# Fitting a helical minibinder to a Thiomicrospira ankyrin

A lone histidine marks the binding site on this ankyrin from Thiomicrospira, offering a ring that can both form hydrogen bonds and rest against nonpolar side chains. Beside it lies a hydrophobic helical surface with mostly acidic borders.

Target sequence: MALFSADTTLREPFSLLVGKLLSEEGIKAEDVFFHALESEADAQMNYWVVRLLIERKAVDPLLAISQDAVGAAVKPLHAACLLHNIGALAALLDIKAYEASPLGKDYLAALRICQKQGFDQGAGLMMAHAKKLDFLDALLMTLQGLKPH

The binder has 73 residues and meets this surface with two helices.

Starting sequence: PSLEEVVSDWERRMNRYMEEILELVREENPELPEGALAARVEAIRSFYEMFKPFVLSLVRKLYFRRERRKRRQ

Folding the sequences together gives this model.
Amino acid sequence: MALFSADTTLREPFSLLVGKLLSEEGIKAEDVFFHALESEADAQMNYWVVRLLIERKAVDPLLAISQDAVGAAVKPLHAACLLHNIGALAALLDIKAYEASPLGKDYLAALRICQKQGFDQGAGLMMAHAKKLDFLDALLMTLQGLKPH
Amino acid sequence: PSLEEVVSDWERRMNRYMEEILELVREENPELPEGALAARVEAIRSFYEMFKPFVLSLVRKLYFRRERRKRRQ
Repeated sequence: MALFSADTTLREPFSLLVGKLLSEEGIKAEDVFFHALESEADAQMNYWVVRLLIERKAVDPLLAISQDAVGAAVKPLHAACLLHNIGALAALLDIKAYEASPLGKDYLAALRICQKQGFDQGAGLMMAHAKKLDFLDALLMTLQGLKPH
Repeated sequence: PSLEEVVSDWERRMNRYMEEILELVREENPELPEGALAARVEAIRSFYEMFKPFVLSLVRKLYFRRERRKRRQ
């Protein structure tokens, strides 16, 4: 969805503001990132905060941030789905790793989280992302063909 | 310092950042028509209205995290 592709003339001022925040003593980029993932604030604000942190290379958006109840890694993509954070999810989907491989295990797991939790907006966004990349049919076949043993 | 003092100091610093950014936007775009510049300034202020509460919420979270860590030591 292009709902979060705001006016690009505003991008640099927002990047400067985030940059000044990150320059402050006692502020770690990871803490800002986790706060944005957990935030119930405006979806567009969450989108820009996450997007700008990634663009500044202030965080690794593919690095596990926690473990679930059975010890499996929880990455930012999974967390956004678990927390129904559509703004953060939209920003994370713009990462080249997810554009290159929207059929990877992390992508599939996040989509299954969205479906299991009834996060229809998130599932829709991920399917639209896969469709834009011409992988929607393959994604749907993969989801239907995977049967746990 | 107290939570109230920390939050007030952060709010003052954030407001200063905003004014510095608006100055930069004006300096870097001297050829913009006045209406286009005003629209851009208003859009930046609108984002700031959402961003400031986000930062202050984070500051509060970090303050209490530090207080919990002190009690453990």

All structures and outcomes here are computed predictions, and none comes from an experiment. Each variant is built from the best design so far, called the template, and compared with it.

## The second helix

The first mutation is binder phenylalanine 47 to tyrosine, at a ring that lies against target Phe14, Leu17 and Met45. In summary, the prediction is a neutral change. Tyrosine touches target Leu10 and Phe14, apparently trading one set of contacts for a comparable one. The template stays as it is.

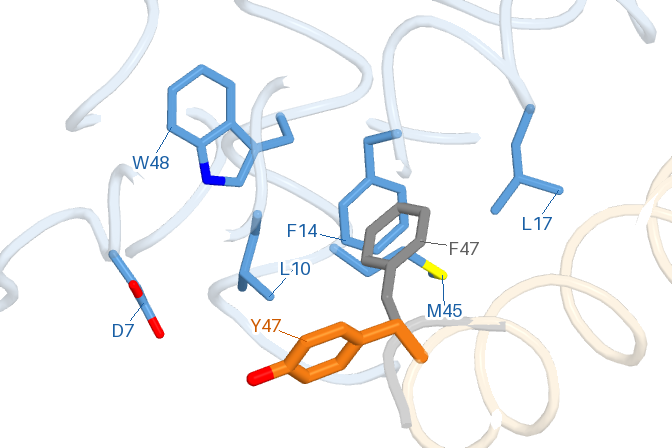
Phenylalanine 47 (gray) to tyrosine (orange), with target residues including Leu10, Phe14, Leu17 and Met45 in blue. Dashes in these pictures mark polar contacts in a single prediction; the text goes by what most predictions agree on, which may be fewer bonds.

Binder isoleucine 44 to valine shortens a side chain resting on target Pro13. This variant is predicted to bind about as well as the template. Valine still reaches the proline, so the extra carbon seems dispensable.

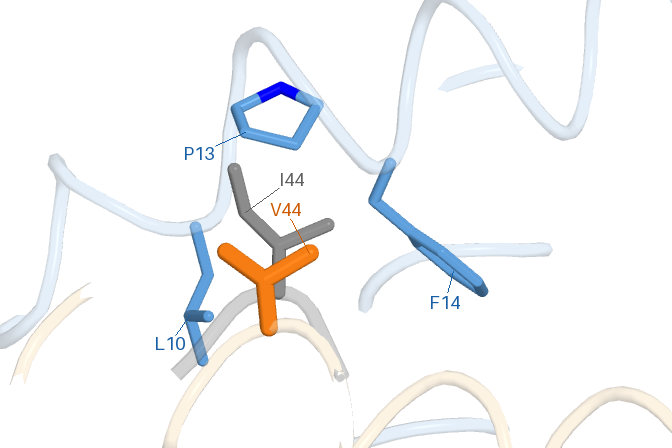
Isoleucine 44 to valine, beside target Leu10, Pro13 and Phe14.

## The first helix

Binder tryptophan 10 to histidine shrinks a ring that covers target Leu21, Glu24 and Ile27. The mutation is likely neutral for binding. Histidine retains only Glu24, suggesting that broad coverage adds little here.

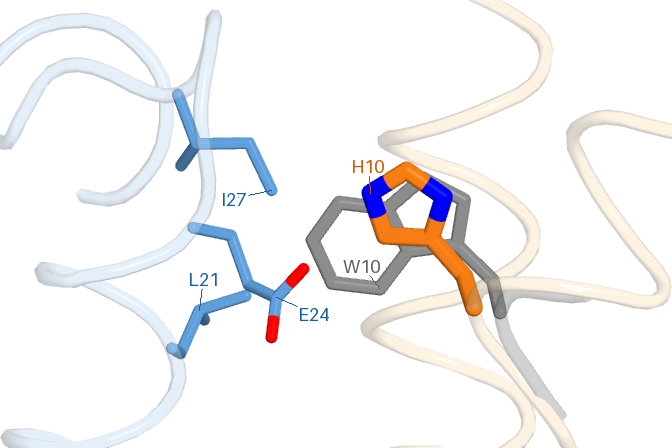
Tryptophan 10 to histidine, with target Leu21, Glu24 and Ile27.

Binder glutamate 20 to aspartate shortens the partner in a salt bridge with target Lys20. The computed verdict is no appreciable change. Aspartate makes no lasting target contact, so the bridge may be worth little, as is common where water competes for the charges.

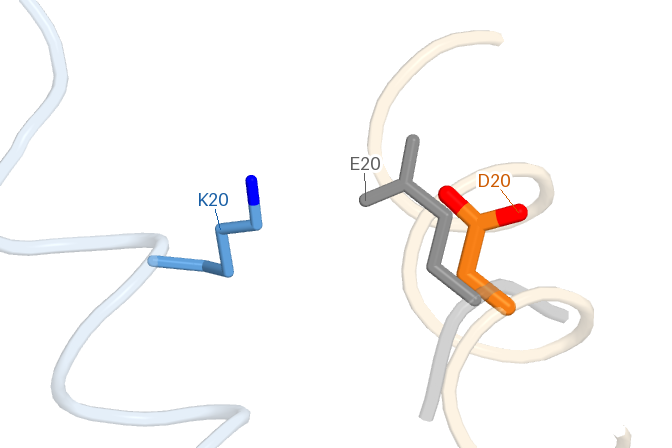
Glutamate 20 to aspartate, with target Lys20.

## The hydrophobic center and its borders

Binder phenylalanine 51 to lysine puts a charge where the ring meets target Leu17, Val18 and Val49. The variant's modelled binding is much like the template's. Lysine runs along target Phe14 and Met45 and forms a salt bridge with Asp42, which may offset the loss of the ring.

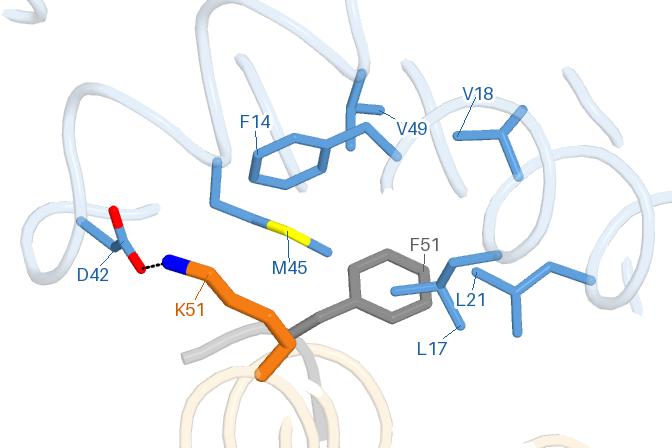
Phenylalanine 51 to lysine, among target Phe14, Leu17, Val18, Asp42, Met45 and Val49.

Binder phenylalanine 54 to isoleucine replaces a second-helix ring nestled among target Val32, His35, Ala36, Ser39, Met45 and Val49. The mutation is predicted to be detrimental to binding. Isoleucine keeps the backbone hydrogen bond to His35, but its side chain meets only target Ala41 and Met45. A shorter, branched group probably cannot fill the same space, and phenylalanine stays.

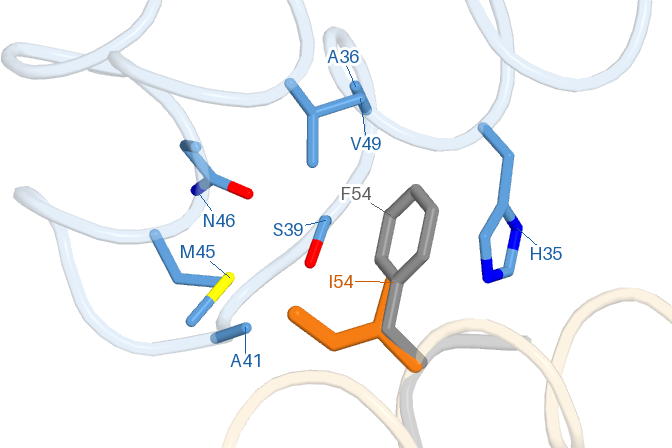
Phenylalanine 54 to isoleucine, with target His35, Ala36, Ser39, Ala41, Met45 and Val49.

Binder glutamate 28 to aspartate alters a first-helix acid that sits near the like charge of target Glu12. The prediction amounts to a neutral change. Aspartate has no persistent target contact, so any repulsion it relieves is probably mild.

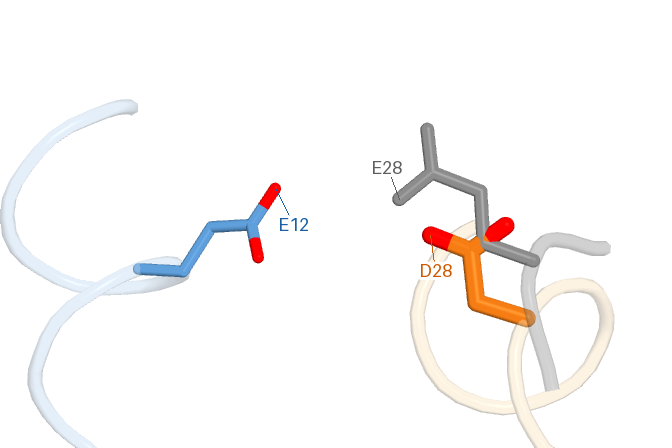
Glutamate 28 to aspartate, with target Glu12.

Binder phenylalanine 47 to leucine removes the ring beside target Phe14, Leu17 and Met45. This variant is expected to bind much as the template does. Leucine touches target Phe14 and Trp48. Taken with the tyrosine result, this suggests that several bulky side chains can serve here.

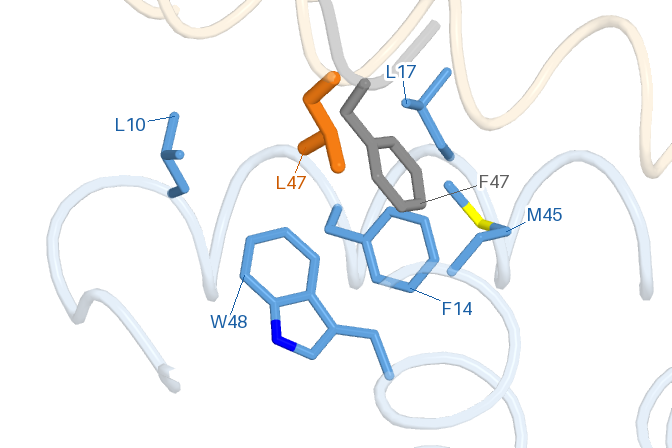
Phenylalanine 47 to leucine, near target Phe14, Leu17, Met45 and Trp48.

Binder phenylalanine 54 to serine puts a small polar group in the pocket running from target Val32 and His35 to Val49. This is predicted to be highly detrimental to binding. Serine adds a hydrogen bond to His35, but of the former packing only target Met45 remains. Serine fares worse than isoleucine, plausibly because it leaves more of the pocket empty.

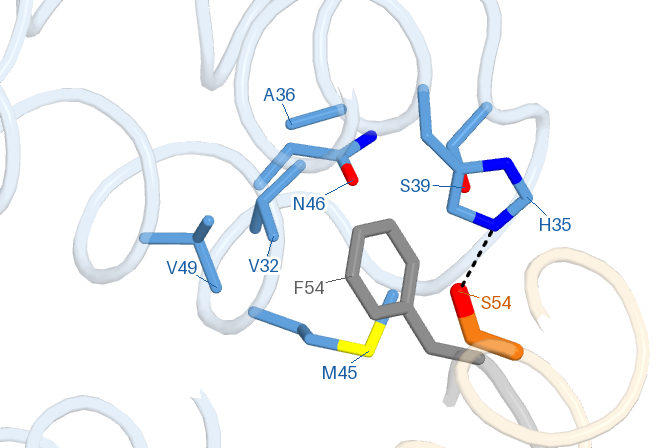
Phenylalanine 54 to serine, with target Val32, His35, Ala36, Ser39, Met45 and Val49.

## The edges of the site

Binder arginine 13 to histidine changes a first-helix residue that leans on target Glu24 and forms a salt bridge with it. In sum, predicted binding holds about level. Histidine hydrogen-bonds to the same glutamate, which seems an adequate substitute.

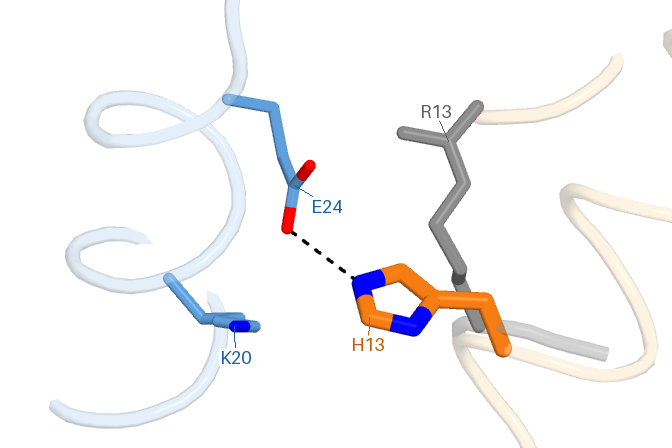
Arginine 13 to histidine, beside target Lys20 and Glu24.

Binder tryptophan 10 to tyrosine tries another ring at the contact with target Leu21, Glu24 and Ile27. The variant is about equal to the template in computed binding. Tyrosine keeps Glu24 and Ile27, again suggesting a tolerant position. The starting design is still the template.

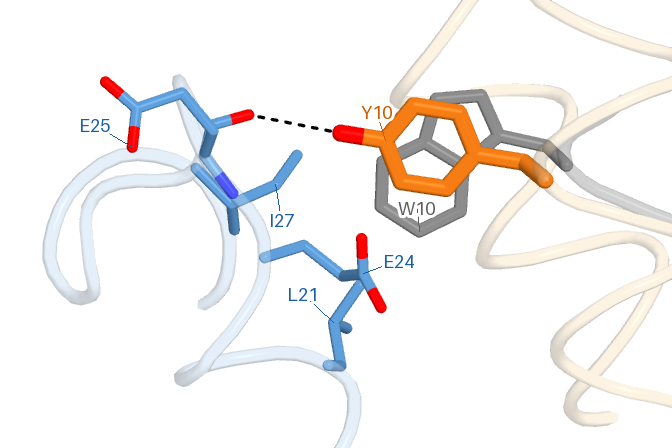
Tryptophan 10 to tyrosine, with target Leu21, Glu24, Glu25 and Ile27.

Binder alanine 43 to tyrosine enlarges a second-helix residue that touches only target Leu10. The mutation is predicted to benefit binding. Tyrosine spreads across target Asp7, Thr9 and Leu10 and hydrogen-bonds to Asp7. The gain probably comes from reaching a loop that lies beyond alanine's methyl group. This variant becomes the template.

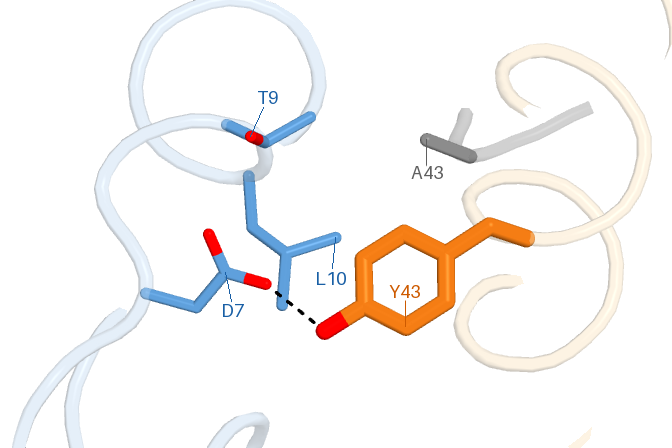
Alanine 43 to tyrosine, with target Asp7, Thr9 and Leu10.

Binder leucine 24 to glutamate adds charge at a first-helix position that only grazes target Leu16. The computed result is a setback. Glutamate sits near target Glu12, and binder Tyr48 loses its packing and hydrogen bond with target Pro13. Charge repulsion and disturbed neighbors may both contribute, and leucine is retained.

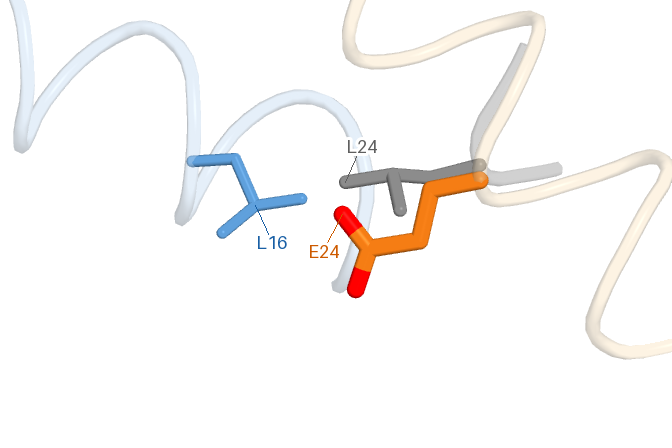
Leucine 24 to glutamate, with target Leu16.

## Around the target's central leucines and methionine

Binder phenylalanine 51 to tryptophan enlarges a ring that, in the current template, contacts target Phe14, Leu17, Leu21, Met45 and Val49. This variant is predicted to be a stronger binder than the template. Tryptophan keeps those partners and adds target Val18, while binder Ser57 gains a hydrogen bond to target His35. Although lysine is tolerated here in the starting design, the larger ring probably covers this nonpolar surface more fully. Trp51 joins Tyr43 in the template.

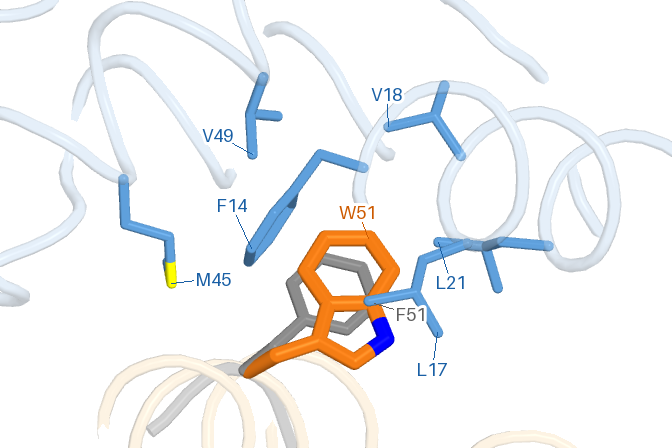
Phenylalanine 51 to tryptophan, among target Phe14, Leu17, Val18, Leu21, Met45 and Val49.

Binder valine 55 to histidine changes a second-helix residue tucked against target Leu21. The mutation is expected to harm binding. Histidine finds no stable target partner, and binder Trp51 loses touch with target Val49. A larger, polar ring may fit poorly here and unsettle its neighbor, so valine stays.

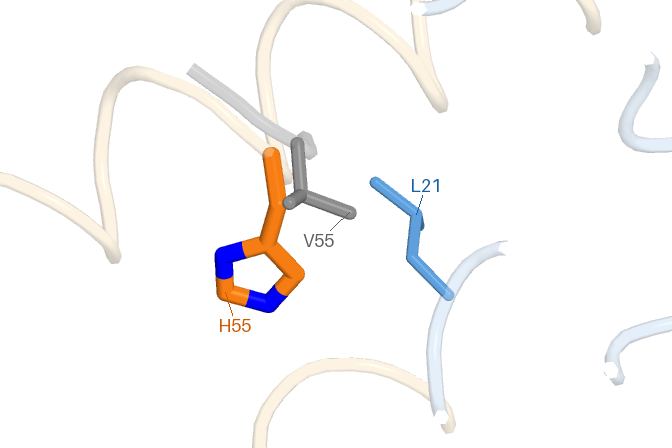
Valine 55 to histidine, with target Leu21.

Binder tyrosine 17 to lysine replaces a first-helix ring lying across target Leu16, Leu17 and Lys20. The prediction is a large setback. Lysine retains only target Leu17, and the binder shifts on the target. Lost ring packing and a positive charge near Lys20 are plausible causes. The template keeps tyrosine.

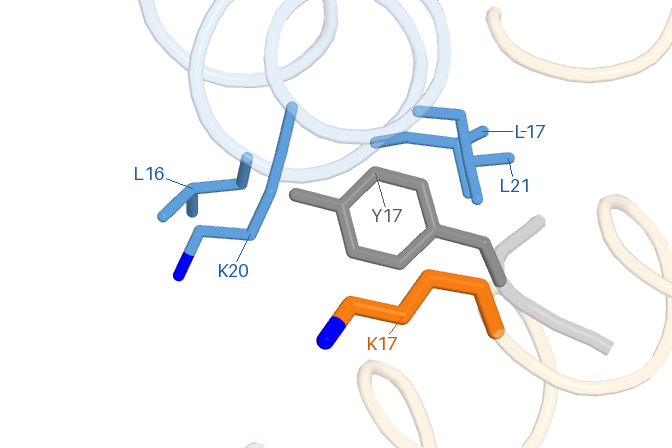
Tyrosine 17 to lysine, with target Leu16, Leu17, Lys20 and Leu21.

Binder methionine 50 to proline alters a second-helix residue touching target Ala41 and Asp42. The variant shows no clear difference from the template in predicted binding. Proline contacts target Asp42 and Met45. It usually strains a helix, and these contacts do not explain why it is tolerated. Methionine stays.

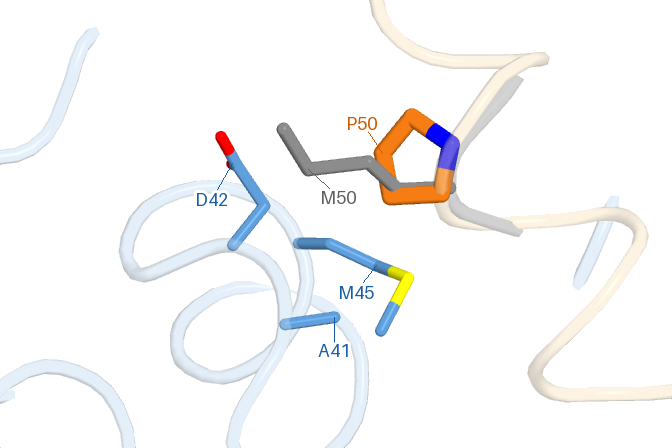
Methionine 50 to proline, beside target Ala41, Asp42 and Met45.

## The whole interface

The best design carries alanine 43 to tyrosine and phenylalanine 51 to tryptophan. It is predicted to bind better than the starting design, and its interface is modelled with confidence.

Final sequence: PSLEEVVSDWERRMNRYMEEILELVREENPELPEGALAARVEYIRSFYEMWKPFVLSLVRKLYFRRERRKRRQ

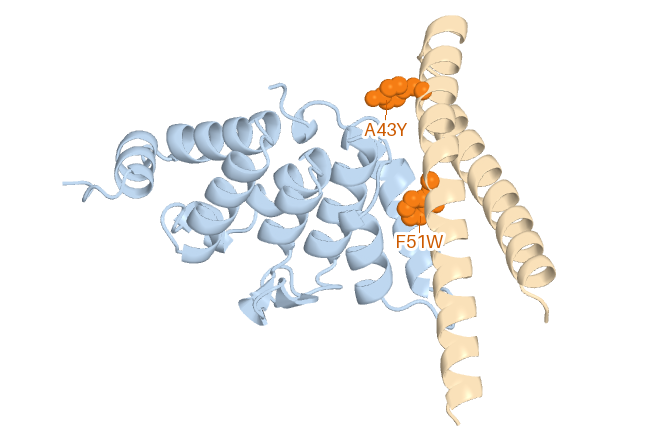
The final complex, with the target in pale blue, the binder in pale orange and the side chains of binder Tyr43 and Trp51 as orange spheres.

The predictions favor a binder anchored by aromatic side chains. Its Phe54 fills the pocket beside target His35, its Trp51 covers the hydrophobic center, and its Tyr17 lies across target Leu16, Leu17 and Lys20. Tyrosine at binder position 43 extends the interface to the target loop at Asp7, offering both a ring and a hydrogen bond. At position 55, compact, nonpolar valine is preferred to histidine.

Binder positions 10, 13, 20, 28, 44, 47 and 50 accept the substitutions tried without clear gain or loss. What the predictions discourage is a smaller side chain at binder position 54, lysine at 17, a bulky polar group at 55, or an acid in place of leucine 24, close to target Glu12.